Nanobody mutations at the interface with a plasmid stabilization protein

The target, a plasmid stabilization protein from unclassified Planctomycetota: MTFYKIVIKPGAERDLKGIDMAVLPRIAGAIDGLASNPRSTNTQKIKGSAEDYRLRVGSYRILYKIYEKEKVVDVFAIKHRREAYR

The starting binder, a 122-residue nanobody (VHH): QVQLVESGGGSVQAGGSLRLSCAASGSAASANFMGWYRQAPGKQRELVAAIILGIVTNYADFVKGRFTISRDNAKNTVYLQMNSLKPEDTAVYYCKASRYYGAGGDKAYEYWGQGTQVTVSS

Backbone model:
Amino acid sequence: MTFYKIVIKPGAERDLKGIDMAVLPRIAGAIDGLASNPRSTNTQKIKGSAEDYRLRVGSYRILYKIYEKEKVVDVFAIKHRREAYR
Amino acid sequence: QVQLVESGGGSVQAGGSLRLSCAASGSAASANFMGWYRQAPGKQRELVAAIILGIVTNYADFVKGRFTISRDNAKNTVYLQMNSLKPEDTAVYYCKASRYYGAGGDKAYEYWGQGTQVTVSS
């Protein structure tokens, strides 16, 4: 079984501090779960990017990259669906 | 079995400080969310501060920089340093440790401590 190192970028750390505290436990569990399964059925590969992924947790989206060679999951943003507009 | 033991509560005058400790054992030591909650008489339990994934801290708005959460990973202990205490902070403080699994953030389990009383007199 392959485990990935979770890296949380400064932007995602800032996003976590602004998130509804009632949801934070679920978001933490979803991020932690990426270490053992970064490509679950609840994730979507983002069109136009080779390594960008999105995982839904309630009204929030966890945005991350998978660096397969390094075995790193790089969480770069956590956005409310209203703010995940791009 | 007891998974979380709080200590450090007590009585202080307004403006004083207290340091709460929460020692985690067994399954609670591997939690990916640890936090402090408080409950005043007749009120619902509310989150005060959390440490997420052992590295990211978050605070309720009412804390306003007065409290600091930290974790000693070697001792599996989480601390809450409480400064500039106000009578409104009077409550039973509970440590919580939880672990969520699954891609959708599905709930797995949670443990609560027995609580430690903090009383702040004017």

The site is mostly helical, spanning target E13 to D32, with strand residues I8 and L55 to V57 and loop residue N42 alongside. At the start, the binder's CDR2 covers a largely hydrophobic patch that includes target I8, L16, M21 and L24. In CDR3, R99 forms a salt bridge with target D32 and Y100 rests on target P25.

Numbering is sequential along each chain rather than by antibody convention, and residues belong to the binder unless marked as the target's. All structures and outcomes here are computed predictions that have not been verified by measurement. Each design is made from, and compared with, the best so far, called the baseline.

1. N32K with I52L: predicted binding deteriorates versus the starting baseline. Beforehand, N32 in CDR1 hydrogen-bonds to target D32, and I52 in CDR2 lies against target L24 and A28. Lysine could in principle pair with aspartate, and leucine remains hydrophobic, but the variant cannot be placed reliably, so its contacts offer no explanation.

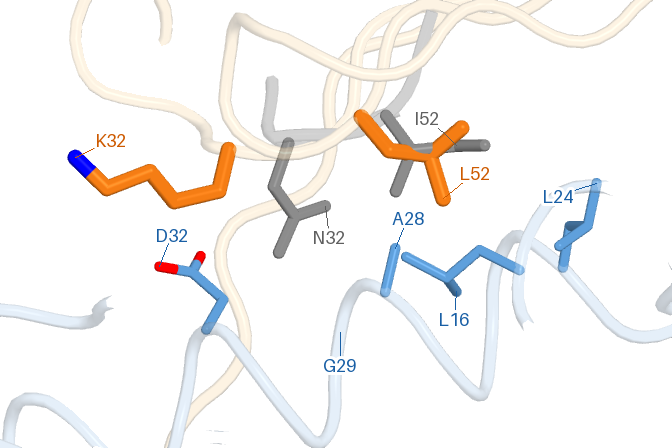
I52L and N32K near target L24, A28 and D32, with old side chains gray, new ones orange and target residues blue. Throughout, dashed lines are the polar contacts of just the one model drawn; a bond that most other predictions lack is treated as absent in the text.

2. Taken together, I55V, V56N and G105P appear to strongly disfavor modelled binding. In the baseline, I55 meets target I8, V56 meets target E13 and L16, and G105 in CDR3 grazes target R26 and A30. The new pose is uncertain. Shortening one CDR2 side chain and making its neighbor polar may weaken coverage of the hydrophobic patch.

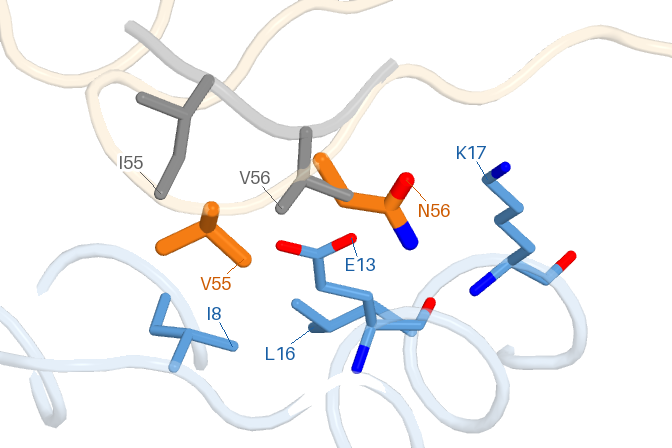
V56N and I55V, laid onto the earlier design's pose, with target I8, E13, L16 and K17.

3. The predicted affinity of the N32I, Y100M, A103Y and G104W variant decreases. Isoleucine cannot reproduce the N32 side-chain hydrogen bond to target D32, and methionine replaces the ring on target P25. Large aromatics also replace A103 and G104, small CDR3 residues beside target N42. Crowding is possible, but no dependable pose emerges to show it.

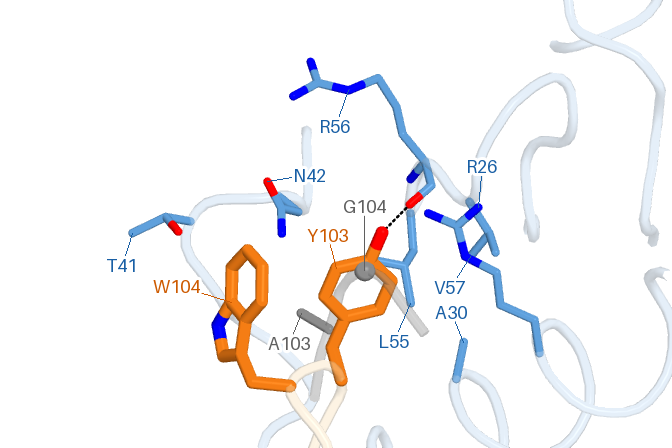
A103Y and G104W with target R26, N42 and V57.

4. Per the model, S30R, I52Y, N58Q and A103T probably boost affinity greatly, and all four enter the baseline. The pose shifts. Y52 lies on target L24 and P25 instead of L24 and A28, Q58 keeps target M21 but leaves L24, and R30 in CDR1, like the serine, has no steady contact. T103 trades target N42 for V57, and its backbone hydrogen-bonds to target R26. G102 gains backbone-to-backbone bonds with target G29 and A30, L53 moves from target I31 to L16, and F33 and framework L47 release target P25 and M21. The aromatic ring against proline and the new CDR3 bonds are plausible contributors, though no mutation is isolated.

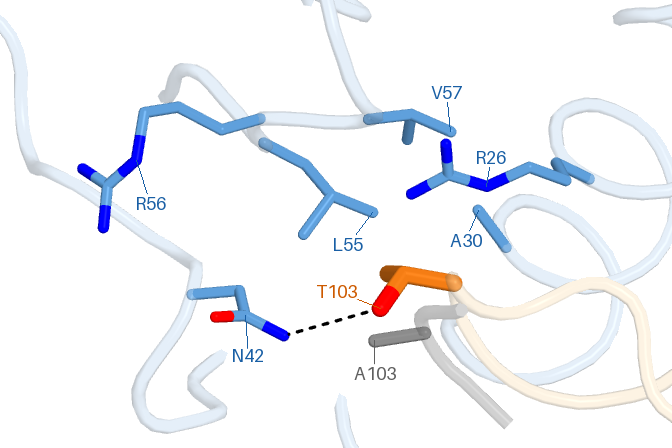
A103T, with the old binder laid onto the new pose, near target R26, N42 and V57.

5. Outcome of I55V, G102L and T103V: the modelled complex is strongly destabilized. V55 keeps target E13 but no longer reaches I8. L102 touches target A30 without the glycine's backbone bonds, and V103 loses target R26 and V57. New contacts from N32 to target D32 and from L53 to target I31, in place of L16, apparently do not compensate.

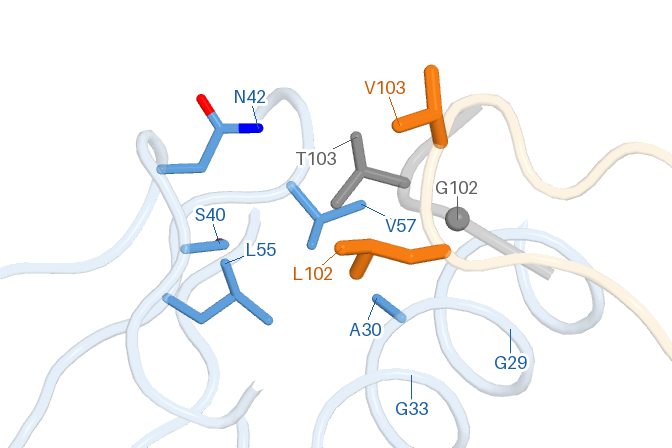
G102L and T103V with target G29, A30 and V57.

6. Against the baseline, the Q58V, T103A and D106P variant's predicted binding is judged far worse. V58 still meets target M21, and position 106 in CDR3 stays out of steady contact. A103 retains target V57 but loses the backbone bond to R26, while N32 regains its bond to target D32. Removing threonine or stiffening the loop with proline may alter the CDR3 backbone.

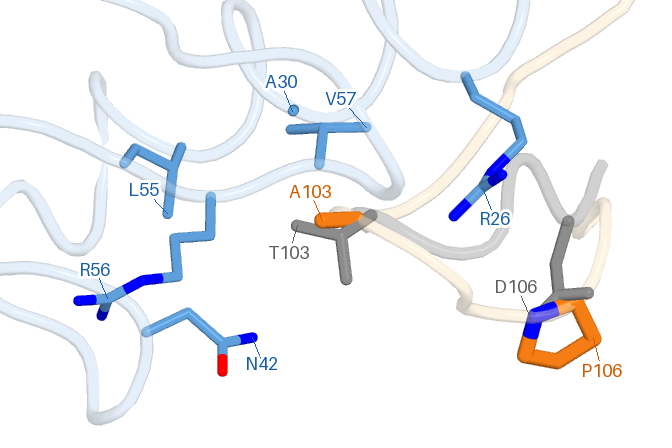
T103A and D106P with target R26, A30 and V57.

7. I55W with G104E: computed binding deteriorates sharply. W55 holds target I8 but loses E13, while E104 gains hydrogen bonds to target R26 and N42. The pose shifts, restoring several starting contacts but separating Y52 from target P25 and L53 from target L16, and breaking the G102 bond to target G29. These rearrangements may outweigh the added polar contacts.

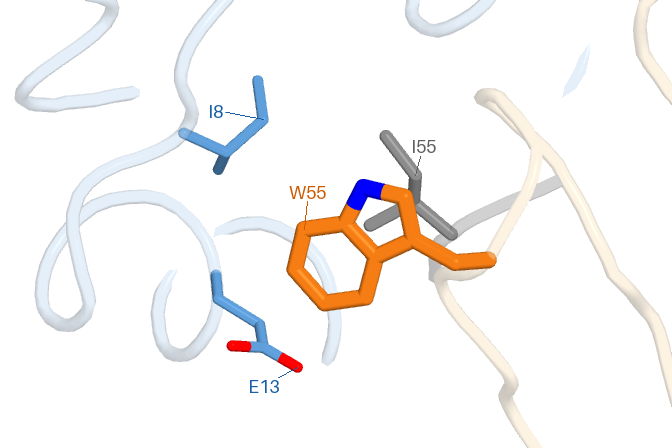
I55W, with the old binder laid onto the new pose, beside target I8 and E13.

8. As a set, Y59T, R99P, Y100W and G105K appear to heavily disfavor predicted binding, and the variant's placement is unresolved. Y59 in CDR2 has no steady contact in the baseline, and G105 only skims target P25 and R26. Proline cannot replace the R99 salt bridge to target D32, a plausible cost, although the larger ring at 100, beside target P25, may also matter.

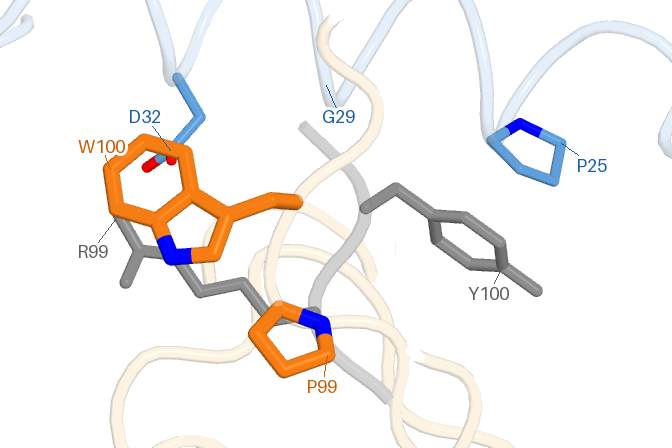
Y100W and R99P with target P25, G29 and D32.

9. The expected affinity of the Y59I, Y100I and G105I variant falls steeply. I100 keeps target P25 and adds G29, I59 brushes target M21, and I105 makes no steady contact. The unmutated T103, however, loses both target R26 and V57, suggesting that changes elsewhere in CDR3 can displace it.

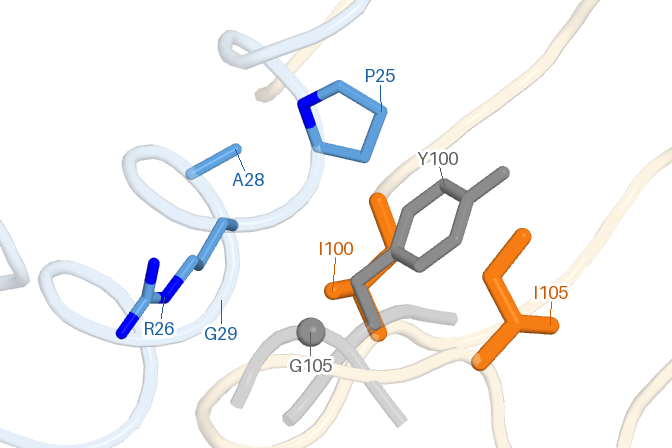
Y100I and G105I with target P25, R26 and G29.

10. Per the model, Y52N and R99L probably lower affinity greatly. Asparagine offers much less nonpolar surface than tyrosine to target L24 and P25, and leucine has no charge to pair with target D32. Either loss could be responsible, and there is no trustworthy pose to distinguish them.

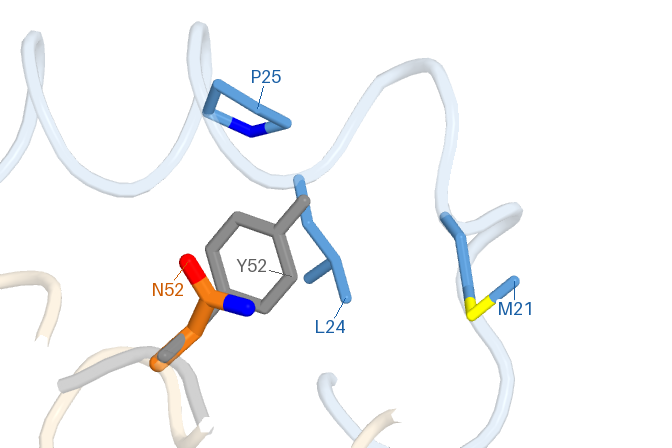
Y52N with target M21, L24 and P25.

11. Outcome of L53Y, Y59K, Y101L and G102A: the complex is predicted to be far less stable. In the baseline, L53 sits against target L16 and A28, Y101 lightly touches target G29 and D32, and Y59 has no steady partner. Extra bulk at 53, or at 102 where the backbones meet, may fit poorly, but the new geometry is uncertain.

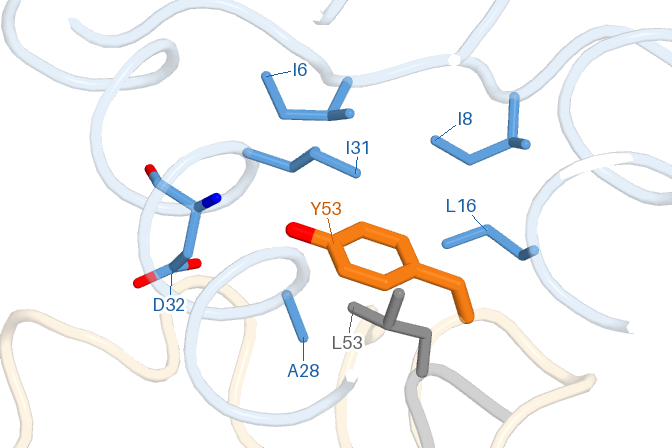
L53Y with target L16, A28 and I31.

12. The N32T, L53Y, R99L and G102R variant is judged far worse in computed binding, with no reliable pose. N32 makes only glancing contact around target D32 in the baseline. The other mutations enlarge the residue on target L16, remove the charge facing target D32 and put a long side chain beside target G29 and A30. Any of these could contribute.

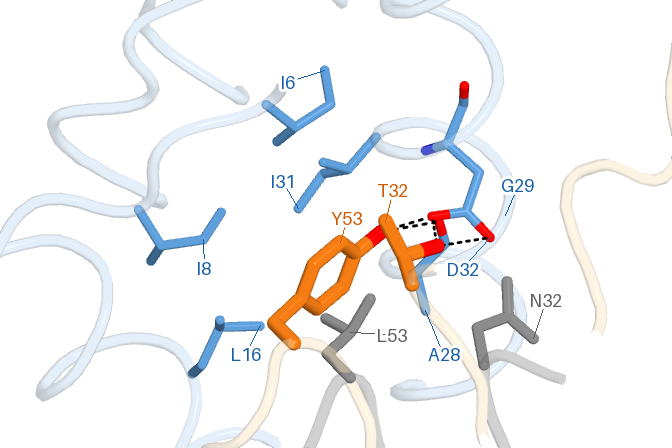
L53Y and N32T with target L16, A28 and D32.

13. N32L, R99E, Y101T and G104T: predicted binding deteriorates severely. E99 scarcely reaches target D32, which it would be expected to repel, and T101 has no steady contact. In a shifted pose, L32 meets target D32, T104 meets target N42, and Y52, Y100 and T103 find further packing. The backbone bonds of G102 and T103 disappear along with the salt bridge, and the packing seems a poor substitute.

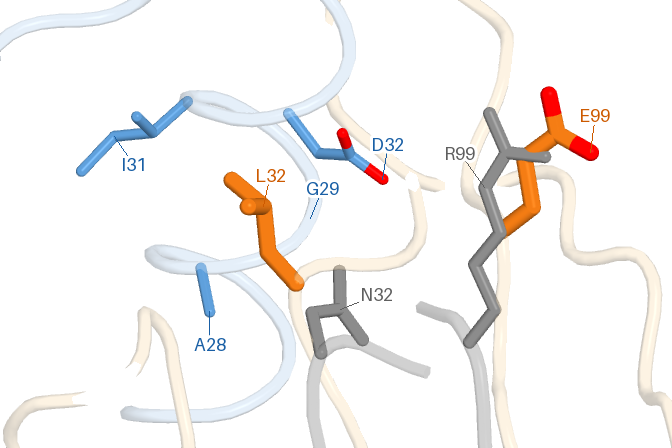
N32L and R99E with target A28, G29 and D32.

14. Taken as a pair, T103E and G104Y appear to favor modelled binding, and both join the baseline. E103 keeps the backbone bond to target R26 and exchanges packing on target V57 for a hydrogen bond to N42. Y104 lies against target R26, which glycine only grazes, and Y52 adds target M21. An aromatic ring suits arginine's flat, charged group, which may help offset the loss of the G102 backbone bonds.

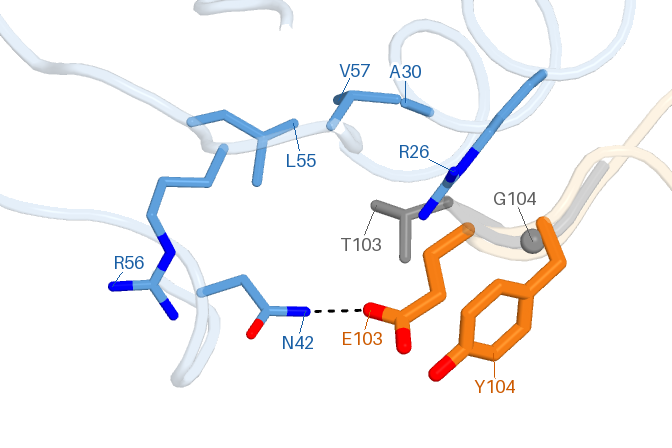
T103E and G104Y with target R26, N42 and V57.

15. The predicted affinity of the R99K and G102D variant drops sharply. K99 preserves the salt bridge to target D32 but lacks arginine's packing there, and D102 only brushes target R26, G29 and A30. N32 switches its hydrogen bond from the backbone of target A28 to D32, Y52 loses target M21, and E103 gains target V57. Charge alone may be insufficient at 99, or aspartate may be unsuitable at 102.

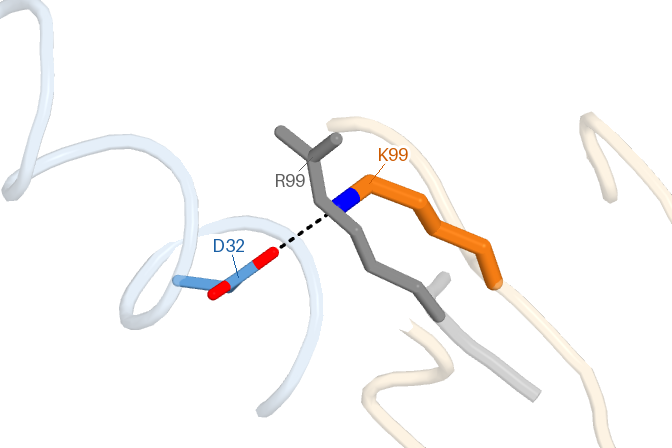
R99K with target D32.

16. Per the model, Y52K, T57S, Y100P and Y104I probably lower affinity by a large margin. They remove the rings lying on target M21, L24, P25 and R26 and trim T57, a CDR2 residue marginally touching target M21. Lost aromatic packing is a reasonable inference, though the variant cannot be positioned with confidence.

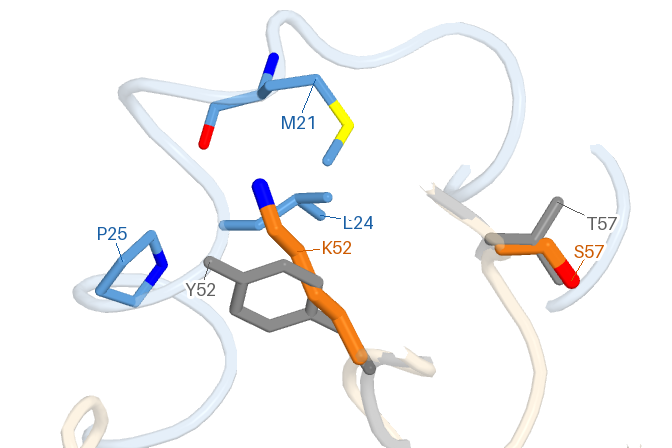
Y52K and T57S, laid onto the earlier design's pose, with target M21, L24 and P25.

17. Outcome of F33K, E103T and K107L: the modelled complex is stabilized, and all three are carried forward. T103 keeps the backbone bond to target R26 and rests on A30 instead of bonding to N42. The G102 backbone bonds to target G29 and A30 return, which may explain the gain. Positions 33 in CDR1 and 107 in CDR3 have no steady contact before or after, but could act indirectly.

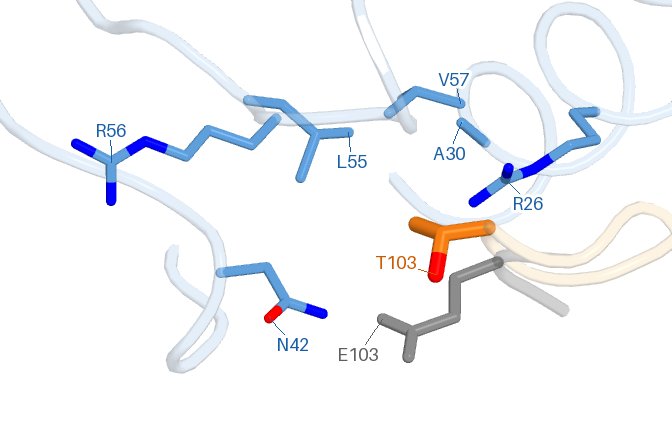
E103T with target R26, A30 and N42.

18. Compared with the baseline, the S98A and D106Y variant's predicted binding is judged about equivalent, and neither mutation is kept. Both CDR3 positions lack steady target contact with either side chain, consistent with the neutral result.

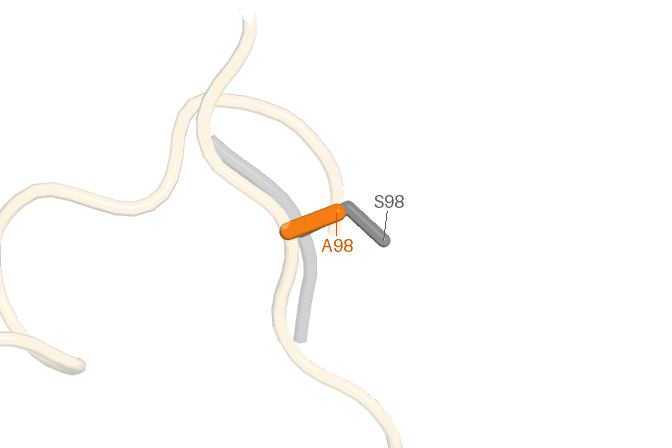
S98A, with no target residue close enough to be drawn.

The best overall is design 17: QVQLVESGGGSVQAGGSLRLSCAASGSAARANKMGWYRQAPGKQRELVAAIYLGIVTQYADFVKGRFTISRDNAKNTVYLQMNSLKPEDTAVYYCKASRYYGTYGDLAYEYWGQGTQVTVSS

It differs from the start by S30R, F33K, I52Y, N58Q, A103T, G104Y and K107L. Its predicted binding is far better, and its interface is modelled with confidence.

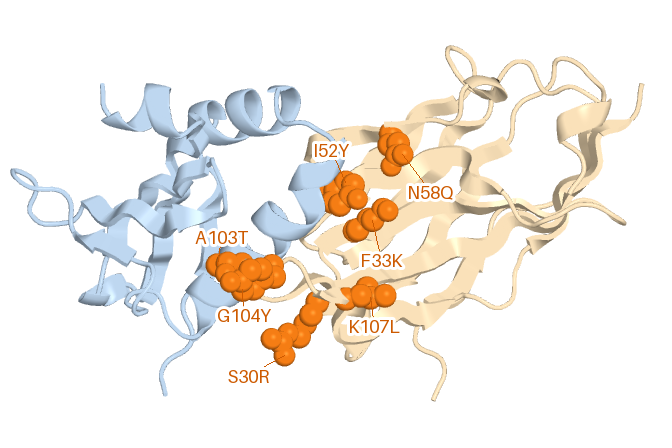
The whole final complex, with the target pale blue, the binder pale orange and side chains that differ from the start as orange spheres.

Against this target, the predictions favor a largely hydrophobic CDR2. Tyrosine at 52 covers target M21, L24 and P25, with Q58 also on M21. Aliphatic L53, I55 and V56 gather around target L16 and together reach I8, E13, K17, L24 and A28. In CDR3, the predictions favor arginine at 99 for target D32, tyrosine at 100 for target P25, and glycine at 102, which probably lets the backbone approach target G29 and A30. Threonine or glutamate at 103 supports the backbone bond to target R26, a feature of every improved design. Tyrosine at 104 accompanies one gain, although its contact with target R26 is not among the main final ones. In CDR1, asparagine at 32 bonds to the backbone of target A28.

The predictions disfavor designs that replace R99, add a side chain at 102, put asparagine or lysine at 52, enlarge L53 or resize I55. Added contacts elsewhere do not rescue these designs. Because every design changes several residues, these preferences are inferred from combinations rather than established position by position.